Fitting a nanobody to a peptidase inhibitor

A tryptophan, one residue from the end of the chain, sits on a strand at the heart of this site, with tyrosines nearby. It belongs to our target, a Pseudonocardiaceae protein of peptidase inhibitor family I36, or possibly one domain of it.

Target sequence: MLGLTIGALMLVAPMTAQADVPRVGIGVLGGCAPDEWYACGKLGNSSAIRVKYTLDWGNKEGAAGWVYPGQMRGGHGVDVDGFYVGSCGLYTDYGYLPANSGWHKIFDYTYIDVYGSWC

Starting nanobody: QVQLQESGGGLVQAGGSLRLSCAASGRTDGIFGTGWFRQAPGKEREFVAAITWRFGVTKYVDSVKGRFTISRDNSKNTVYLEMNSLKPEDTAVYYCGASDSRDGYADSEGYYDYWGQGTQVTVSS

The two are predicted to dock like this:
């Protein structure tokens, strides 16, 4: 890869490190700020199939996009609000989510990885 | 590598019951699921049932729903197929397969990387 960019995020950037104190308050209830990544909902995809996500729980299909295998979305002002489980069940950090179970919410400060599919 | 051993086959009258076992040994820590398939003389191998190891999610072919139950004993790395209300049409060699893939179609033979040698089930009328 690619990216490597990793997960961090690994680099080390001059950016705020993962261990930094989260600032309380302002972004906790309303979403993530452009200079925040840990306060945002985030979705990673370690499976072999693309996963549909939404950035707007109130308009799921209008704010939908796809996270392809090996990619992630969320952080730095992008707040992933949920992901969709269609015809294949998914192995995720929430556990196994059954096929055709529809949209599942991702809350602030949460990273969900989808690590497999069972069709 | 993973080795699979089926057992529990035999001859039974229609309406009877059998319990098949699929015992896995070897490097089983990477196995995501086990499936049962069967092959009658002159026919293609067909999917019967599958179960995932961690979460116990099951899938059945329609012709066995309500009669067969697949289950897993986590402590023994063994998957069972409980077959009730058996019919002559259930006569076949039953094979178990196991997959070390976290992605795939549970009812597809190609999903399974390891296979047992099969156990015969014969249902007499």

Every structure and outcome here is a computed prediction, plausible but untested by experiment. Numbering runs sequentially along each chain, without an antibody scheme.

The nanobody starts with all three binding loops engaged. In CDR1, Phe32 rests on target Tyr91. In CDR2, Thr52, Phe55, Val57 and Lys59 together cover target Tyr91, Tyr96 and Trp118. In CDR3, Arg102 through Ala106 run alongside the target's last strand and terminal Cys119, hydrogen bonding backbone to backbone. Each mutant makes its changes in the running best, initially this nanobody.

1. Q: Does Asp103Gln + Tyr105Phe strengthen or weaken the complex? A: It is predicted to weaken it greatly, leaving no reliable pose. Binder Asp103 hydrogen bonds to target Ala48 and Ser117, while Tyr105 leans on target Cys119. The longer, neutral glutamine may fit that polar niche badly, though the loss of tyrosine's hydroxyl could also matter.

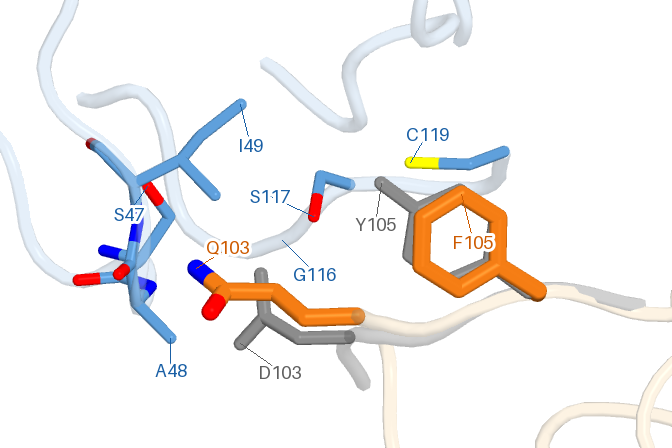
Asp103Gln + Tyr105Phe laid onto the earlier pose, with old side chains gray, new ones orange and target residues, including Ala48, Ser117 and Cys119, blue. Each close-up shows one of several predicted models, with close polar atoms joined by dashes; the text goes by what most predictions agree on, which may be fewer bonds.

2. Q: Might Arg102Leu + Ala106Met bind more poorly? A: Yes, far poorer binding is expected, with no trustworthy placement. The original residues make backbone bonds to target Ser117 and Cys119. Leucine cannot replace arginine's additional bond to the target's Tyr115 backbone, and methionine may crowd target Trp118.

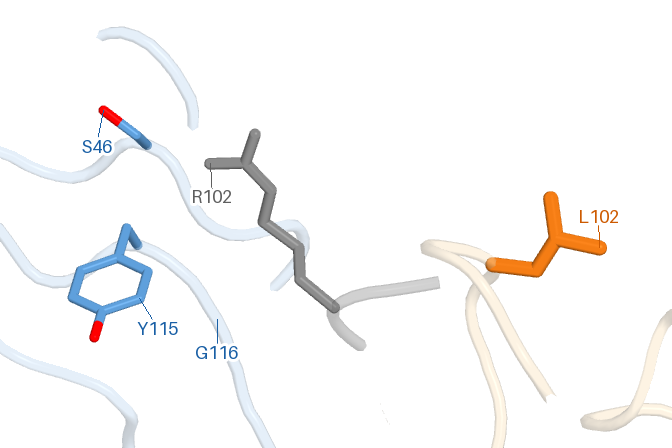
Arg102Leu on the earlier pose, near target Ser46, Tyr115 and Gly116.

3. Q: Where does Phe32Trp stand relative to the running best? A: Ahead in predicted binding, so it is carried forward. Phenylalanine touches only target Tyr91, whereas tryptophan also reaches Tyr115. The broader ring probably covers this aromatic surface better.

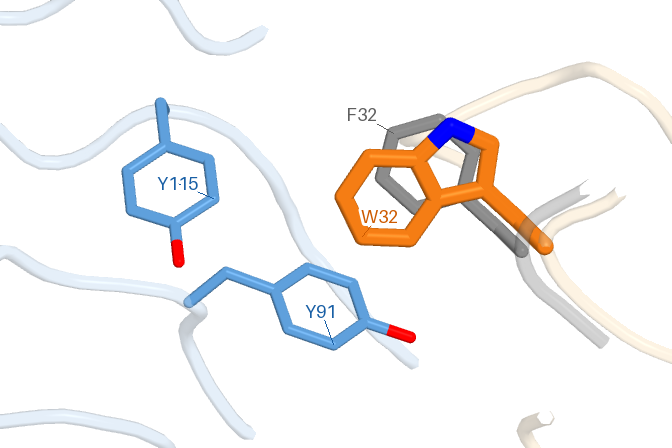
Phe32Trp beside target Tyr91 and Tyr115.

4. Q: What does Phe55Tyr + Gly104Phe + Tyr111Asp do to complex formation? A: It is predicted to disfavour it strongly, and the pose becomes uncertain. In the running best, Phe55 lies on target Tyr91, Gly95 and Tyr96, Gly104 pairs with the target backbone, and Tyr111 meets target Trp118. Added polarity, bulk or charge could each be responsible.

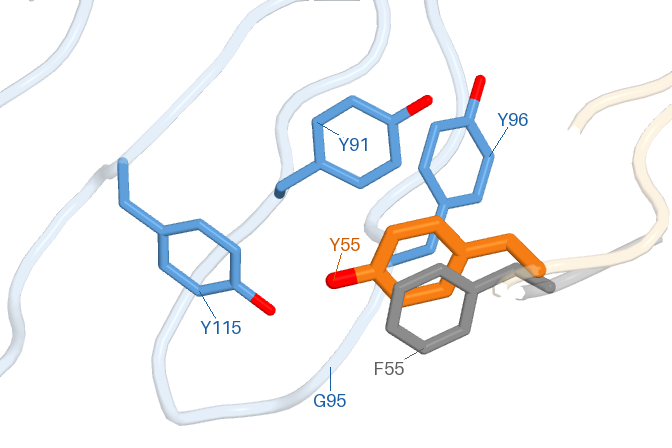
Phe55Tyr on the earlier pose, among target Tyr91, Gly95 and Tyr96.

5. Q: Does Gly104Met + Ala106Pro strengthen or weaken the complex? A: It weakens the modelled complex severely, and no dependable pose emerges. Binder Gly104 bonds to the backbone of target Ser117 and Cys119, and Ala106 sits against target Trp118. Either a long side chain or a rigid ring might unsettle this stretch.

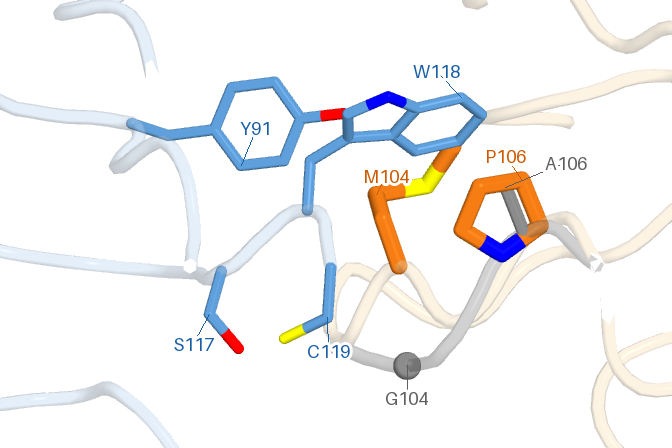
Gly104Met + Ala106Pro on the earlier pose, along target Ser117, Trp118 and Cys119.

6. Q: Might Gly104Met alone bind more poorly? A: Yes, much poorer binding is expected, again without a settled pose. Methionine is enough to do the damage in this background, perhaps because the loop relies on glycine's small size or flexibility to pair with target Ser117 and Cys119.

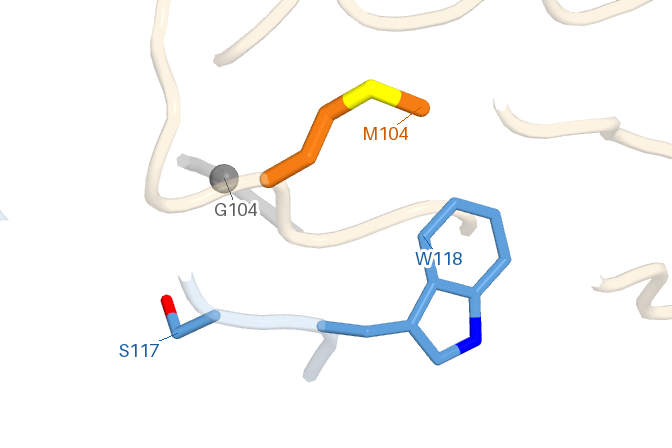
Gly104Met beside target Ser117 and Trp118.

7. Q: Where does Gly33Ala + Ala106Pro stand against the running best? A: Ahead in predicted binding, and both changes are kept. Binder Ala33 reaches target Trp118 where glycine had no steady contact, and Pro106 rests on target Trp118 and Cys119. Binder Trp32 gains a hydrogen bond to target Tyr91 but leaves Tyr115, while Arg102 loses a bond to the target's Ser46 backbone. Snugger packing around Trp118 may explain the gain, though neither change can claim it alone.

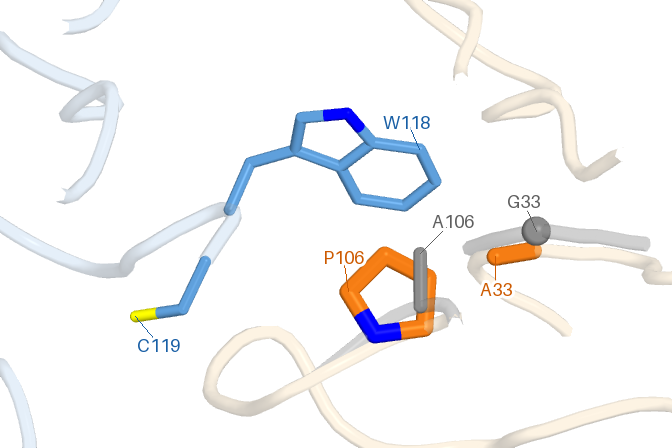
Gly33Ala + Ala106Pro with target Trp118 and Cys119.

8. Q: How does Arg102Phe + Tyr105Val affect complex formation? A: It is predicted to be heavily disfavoured, with no credible pose. Binder Arg102 lies against target Tyr115, and Tyr105 against target Cys119. The mutant removes a flexible, charged side chain and shrinks an aromatic one, but their effects cannot be separated.

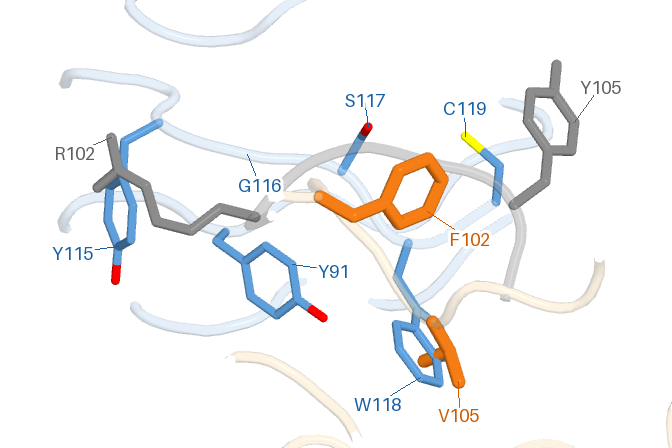
Arg102Phe + Tyr105Val on the earlier pose, near target Tyr115, Ser117 and Cys119.

9. Q: Does Thr52Gly + Tyr105Lys + Pro106Leu strengthen or weaken the complex? A: It is computed to weaken it sharply, leaving the placement unresolved. The original residues together cover target Tyr91, Trp118 and Cys119. Removing threonine's side chain and proline's rigidity plausibly loosens that fit.

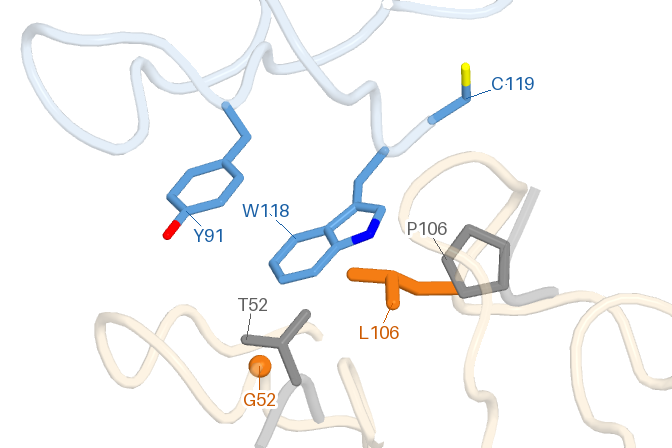
Thr52Gly + Pro106Leu with target Tyr91, Trp118 and Cys119.

10. Q: Might Arg102Phe + Gly104Met bind more poorly? A: Yes, poorer binding is expected, although a pose survives. Phe102 keeps arginine's contacts with target Tyr115 and Ser117, and Met104 retains the backbone pairing while adding contact with target Trp118. The cost may lie in CDR1, where Trp32 loses its bond to target Tyr91 and Ala33 comes away from Trp118.

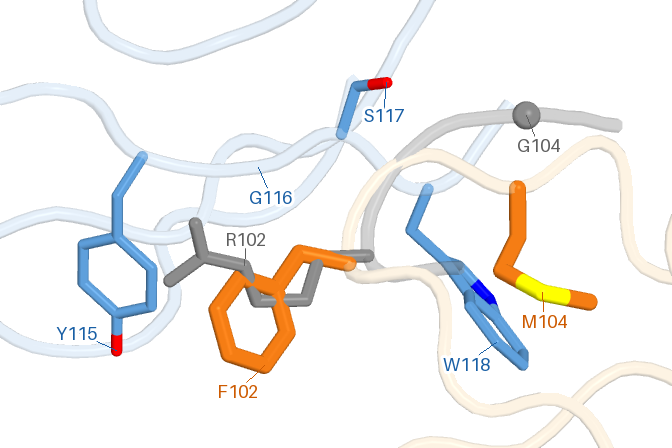
Arg102Phe + Gly104Met along target Tyr115 through Trp118.

11. Q: Where does Ala50Asp + Gly104Asp stand relative to the running best? A: Far behind in predicted binding, with no convincing pose. Binder Ala50 touches target Trp118, and Gly104 bonds to target Ser117 and Cys119. Burying negative charges at such close quarters is probably costly.

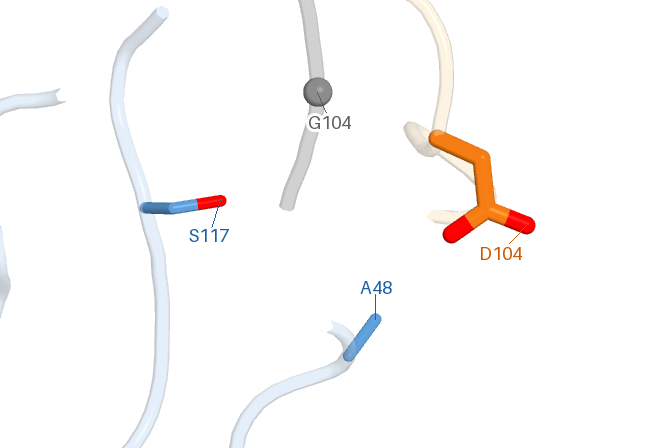
Gly104Asp on the earlier pose, near target Ala48 and Ser117.

12. Q: What does Ile51Met + Phe55Tyr + Tyr111Ile do to complex formation? A: It is predicted to disfavour it strongly, and the pose is unreliable. Binder Ile51 and Tyr111 only graze target Trp118, whereas Phe55 sits on target Tyr91 and Tyr96. The added hydroxyl, shared with mutant 4, is a suspect, but both mutants also replace Tyr111.

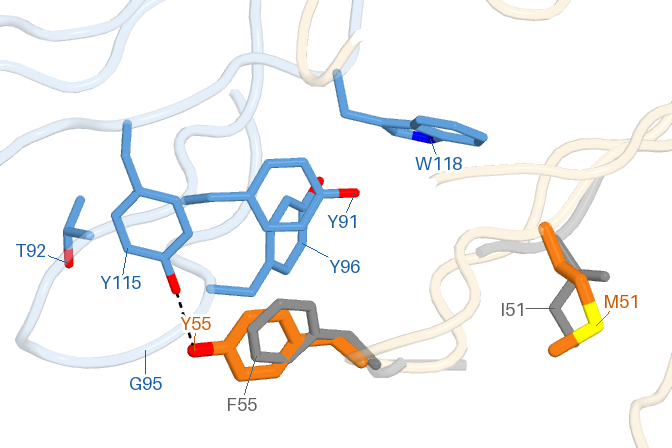
Ile51Met + Phe55Tyr with target Tyr91, Tyr96 and Trp118.

13. Q: Does Ile51Val + Tyr105Phe + Tyr111Ile strengthen or weaken the complex? A: It greatly weakens the predicted complex. Local contacts explain little: Val51 still brushes target Trp118, Phe105 still meets target Cys119, and position 111 loses only a glancing touch. The harm may be indirect, since binder Ala33 leaves Trp118 and Gly104 loses its backbone pairing with target Ser117.

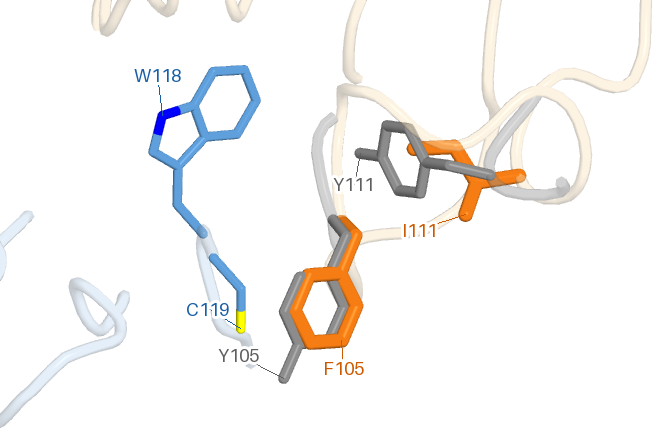
Tyr105Phe + Tyr111Ile with target Trp118 and Cys119.

14. Q: Might Trp32Phe + Gly110Ser bind more poorly? A: Yes, weaker binding is expected. Phenylalanine still rests on target Tyr91 but cannot hydrogen bond to it, and binder Lys59 slips off target Trp118. Position 110 makes no lasting contact either way. Together with mutant 3, this points to a preference for tryptophan at 32.

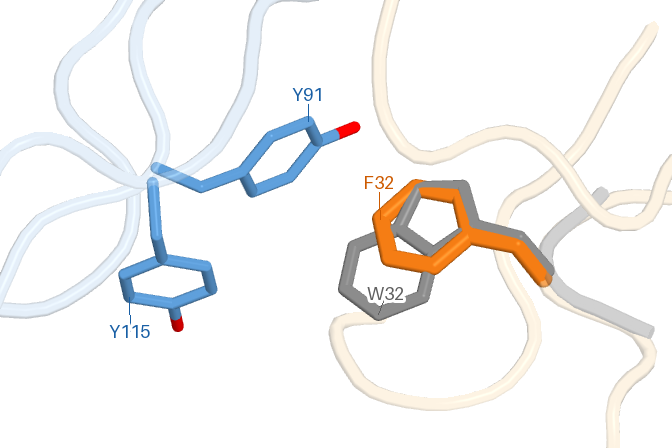
Trp32Phe beside target Tyr91 and Tyr115.

15. Q: Where does Ala33Thr + Val57Leu + Arg102Leu stand against the running best? A: Far behind in modelled binding. Leu57 adds contact with target Tyr91, but Thr33 only skims target Trp118 and Leu102 gives up target Tyr115. Binder Ala50 and Lys59 also leave Trp118, and Gly104 loses its backbone pairing with target Ser117. The larger residues at 33 and 57 may push the surfaces apart.

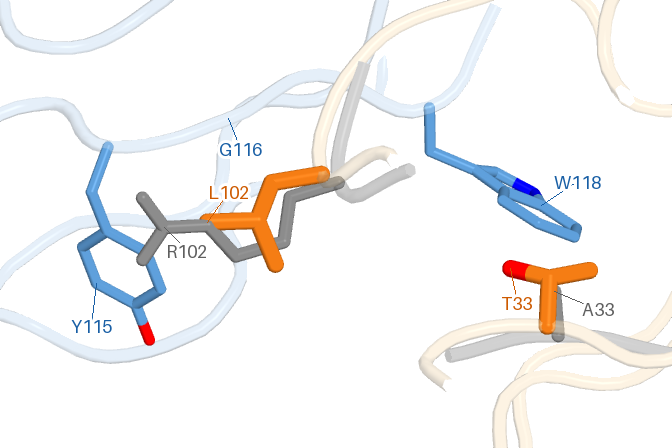
Ala33Thr + Arg102Leu with target Tyr115, Gly116 and Trp118.

16. Q: How does Thr52Asp + Gly104Met + Tyr105Val affect complex formation? A: It is predicted to be favoured, and this becomes the running best. Asp52 keeps threonine's packing and adds a hydrogen bond to target Tyr91. Met104 lies against target Trp118 with its backbone pairing intact. These gains apparently outweigh the losses: Val105 hardly reaches target Cys119, binder Trp32 loses its bond to Tyr91, and binder Ala33 and Lys59 leave Trp118. Met104 and Val105 each appear in earlier setbacks, so their value seems to depend on their neighbours.

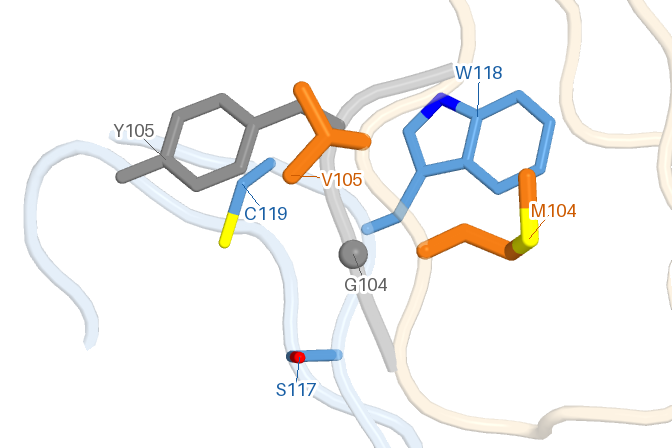
Gly104Met + Tyr105Val along target Ser117, Trp118 and Cys119.

17. Q: Does Asp52Ser + Arg102Tyr + Asp103Thr strengthen or weaken the complex? A: It is predicted to weaken it drastically, leaving no secure pose. Binder Asp52 bonds to target Tyr91, and Asp103 to target Ala48 and Ser117. Shorter, neutral side chains may miss those partners, and tyrosine may sit differently from arginine on target Tyr115.

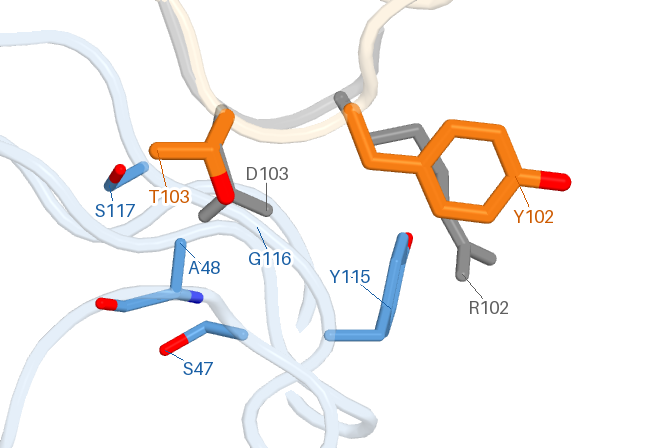
Arg102Tyr + Asp103Thr on the earlier pose, near target Ala48, Tyr115 and Ser117.

18. Q: Might Asp52Ile + Met104Gly bind more poorly? A: Yes, far poorer binding is expected, with the placement in doubt. Isoleucine's side chain cannot hydrogen bond to target Tyr91, and glycine forfeits methionine's contact with target Trp118. Since glycine serves earlier designs well, the trouble probably involves Ile52 or the altered surroundings.

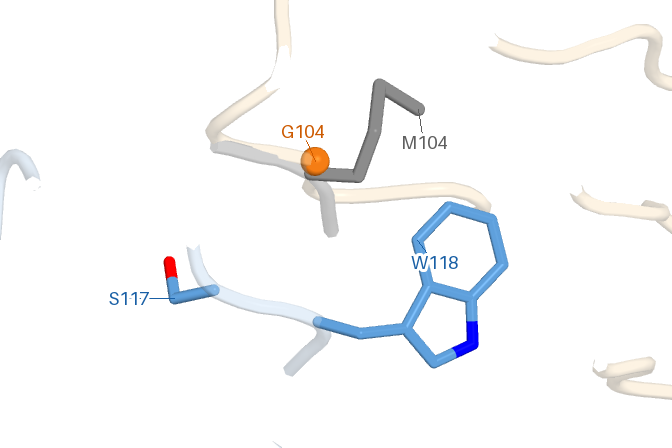
Met104Gly beside target Ser117 and Trp118.

The best design overall is mutant 16, predicted to bind far better than the start. It carries Phe32Trp + Gly33Ala + Thr52Asp + Gly104Met + Tyr105Val + Ala106Pro.

Final sequence: QVQLQESGGGLVQAGGSLRLSCAASGRTDGIWATGWFRQAPGKEREFVAAIDWRFGVTKYVDSVKGRFTISRDNSKNTVYLEMNSLKPEDTAVYYCGASDSRDMVPDSEGYYDYWGQGTQVTVSS

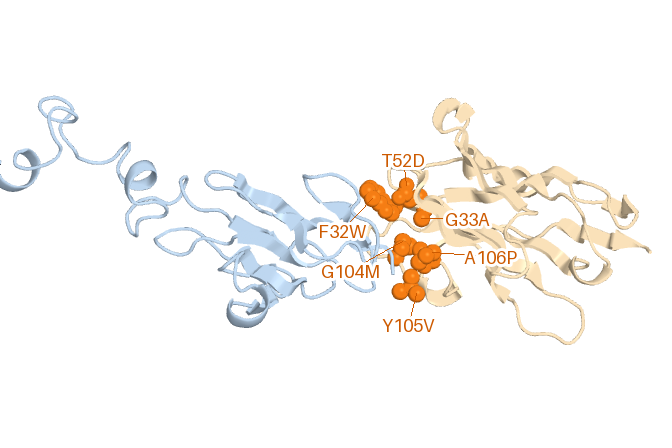
The whole final complex, with the target pale blue, the binder pale orange and side chains that differ from the start as orange spheres.

So what does this target want? The predictions favour a CDR3 that pairs with its last strand, through backbone bonds from binder position 102 to target Ser117 and from 104 to Ser117 and Cys119. Binder Arg102 lays its long side chain on target Tyr115, and Asp103 offers a short carboxylate to target Ala48 and Ser117. Every mutant replacing either falls behind, though always with other changes aboard.

They also favour covering the target's aromatic rings. Around Tyr91 and Tyr96, that means the binder's broad Trp32, nonpolar Phe55 and Val57, and a hydrogen bonding Asp52. Around Trp118, it means compact residues such as Ala50 and Pro106. Methionine at 104 comes out ahead only in the company of Asp52 and Val105, so the three are best treated as a set.

The predictions argue against putting negative charge at binder positions 50 and 104 together, against adding bulk at 104 in isolation, and against combinations that disturb the strand pairing, even when each change looks mild.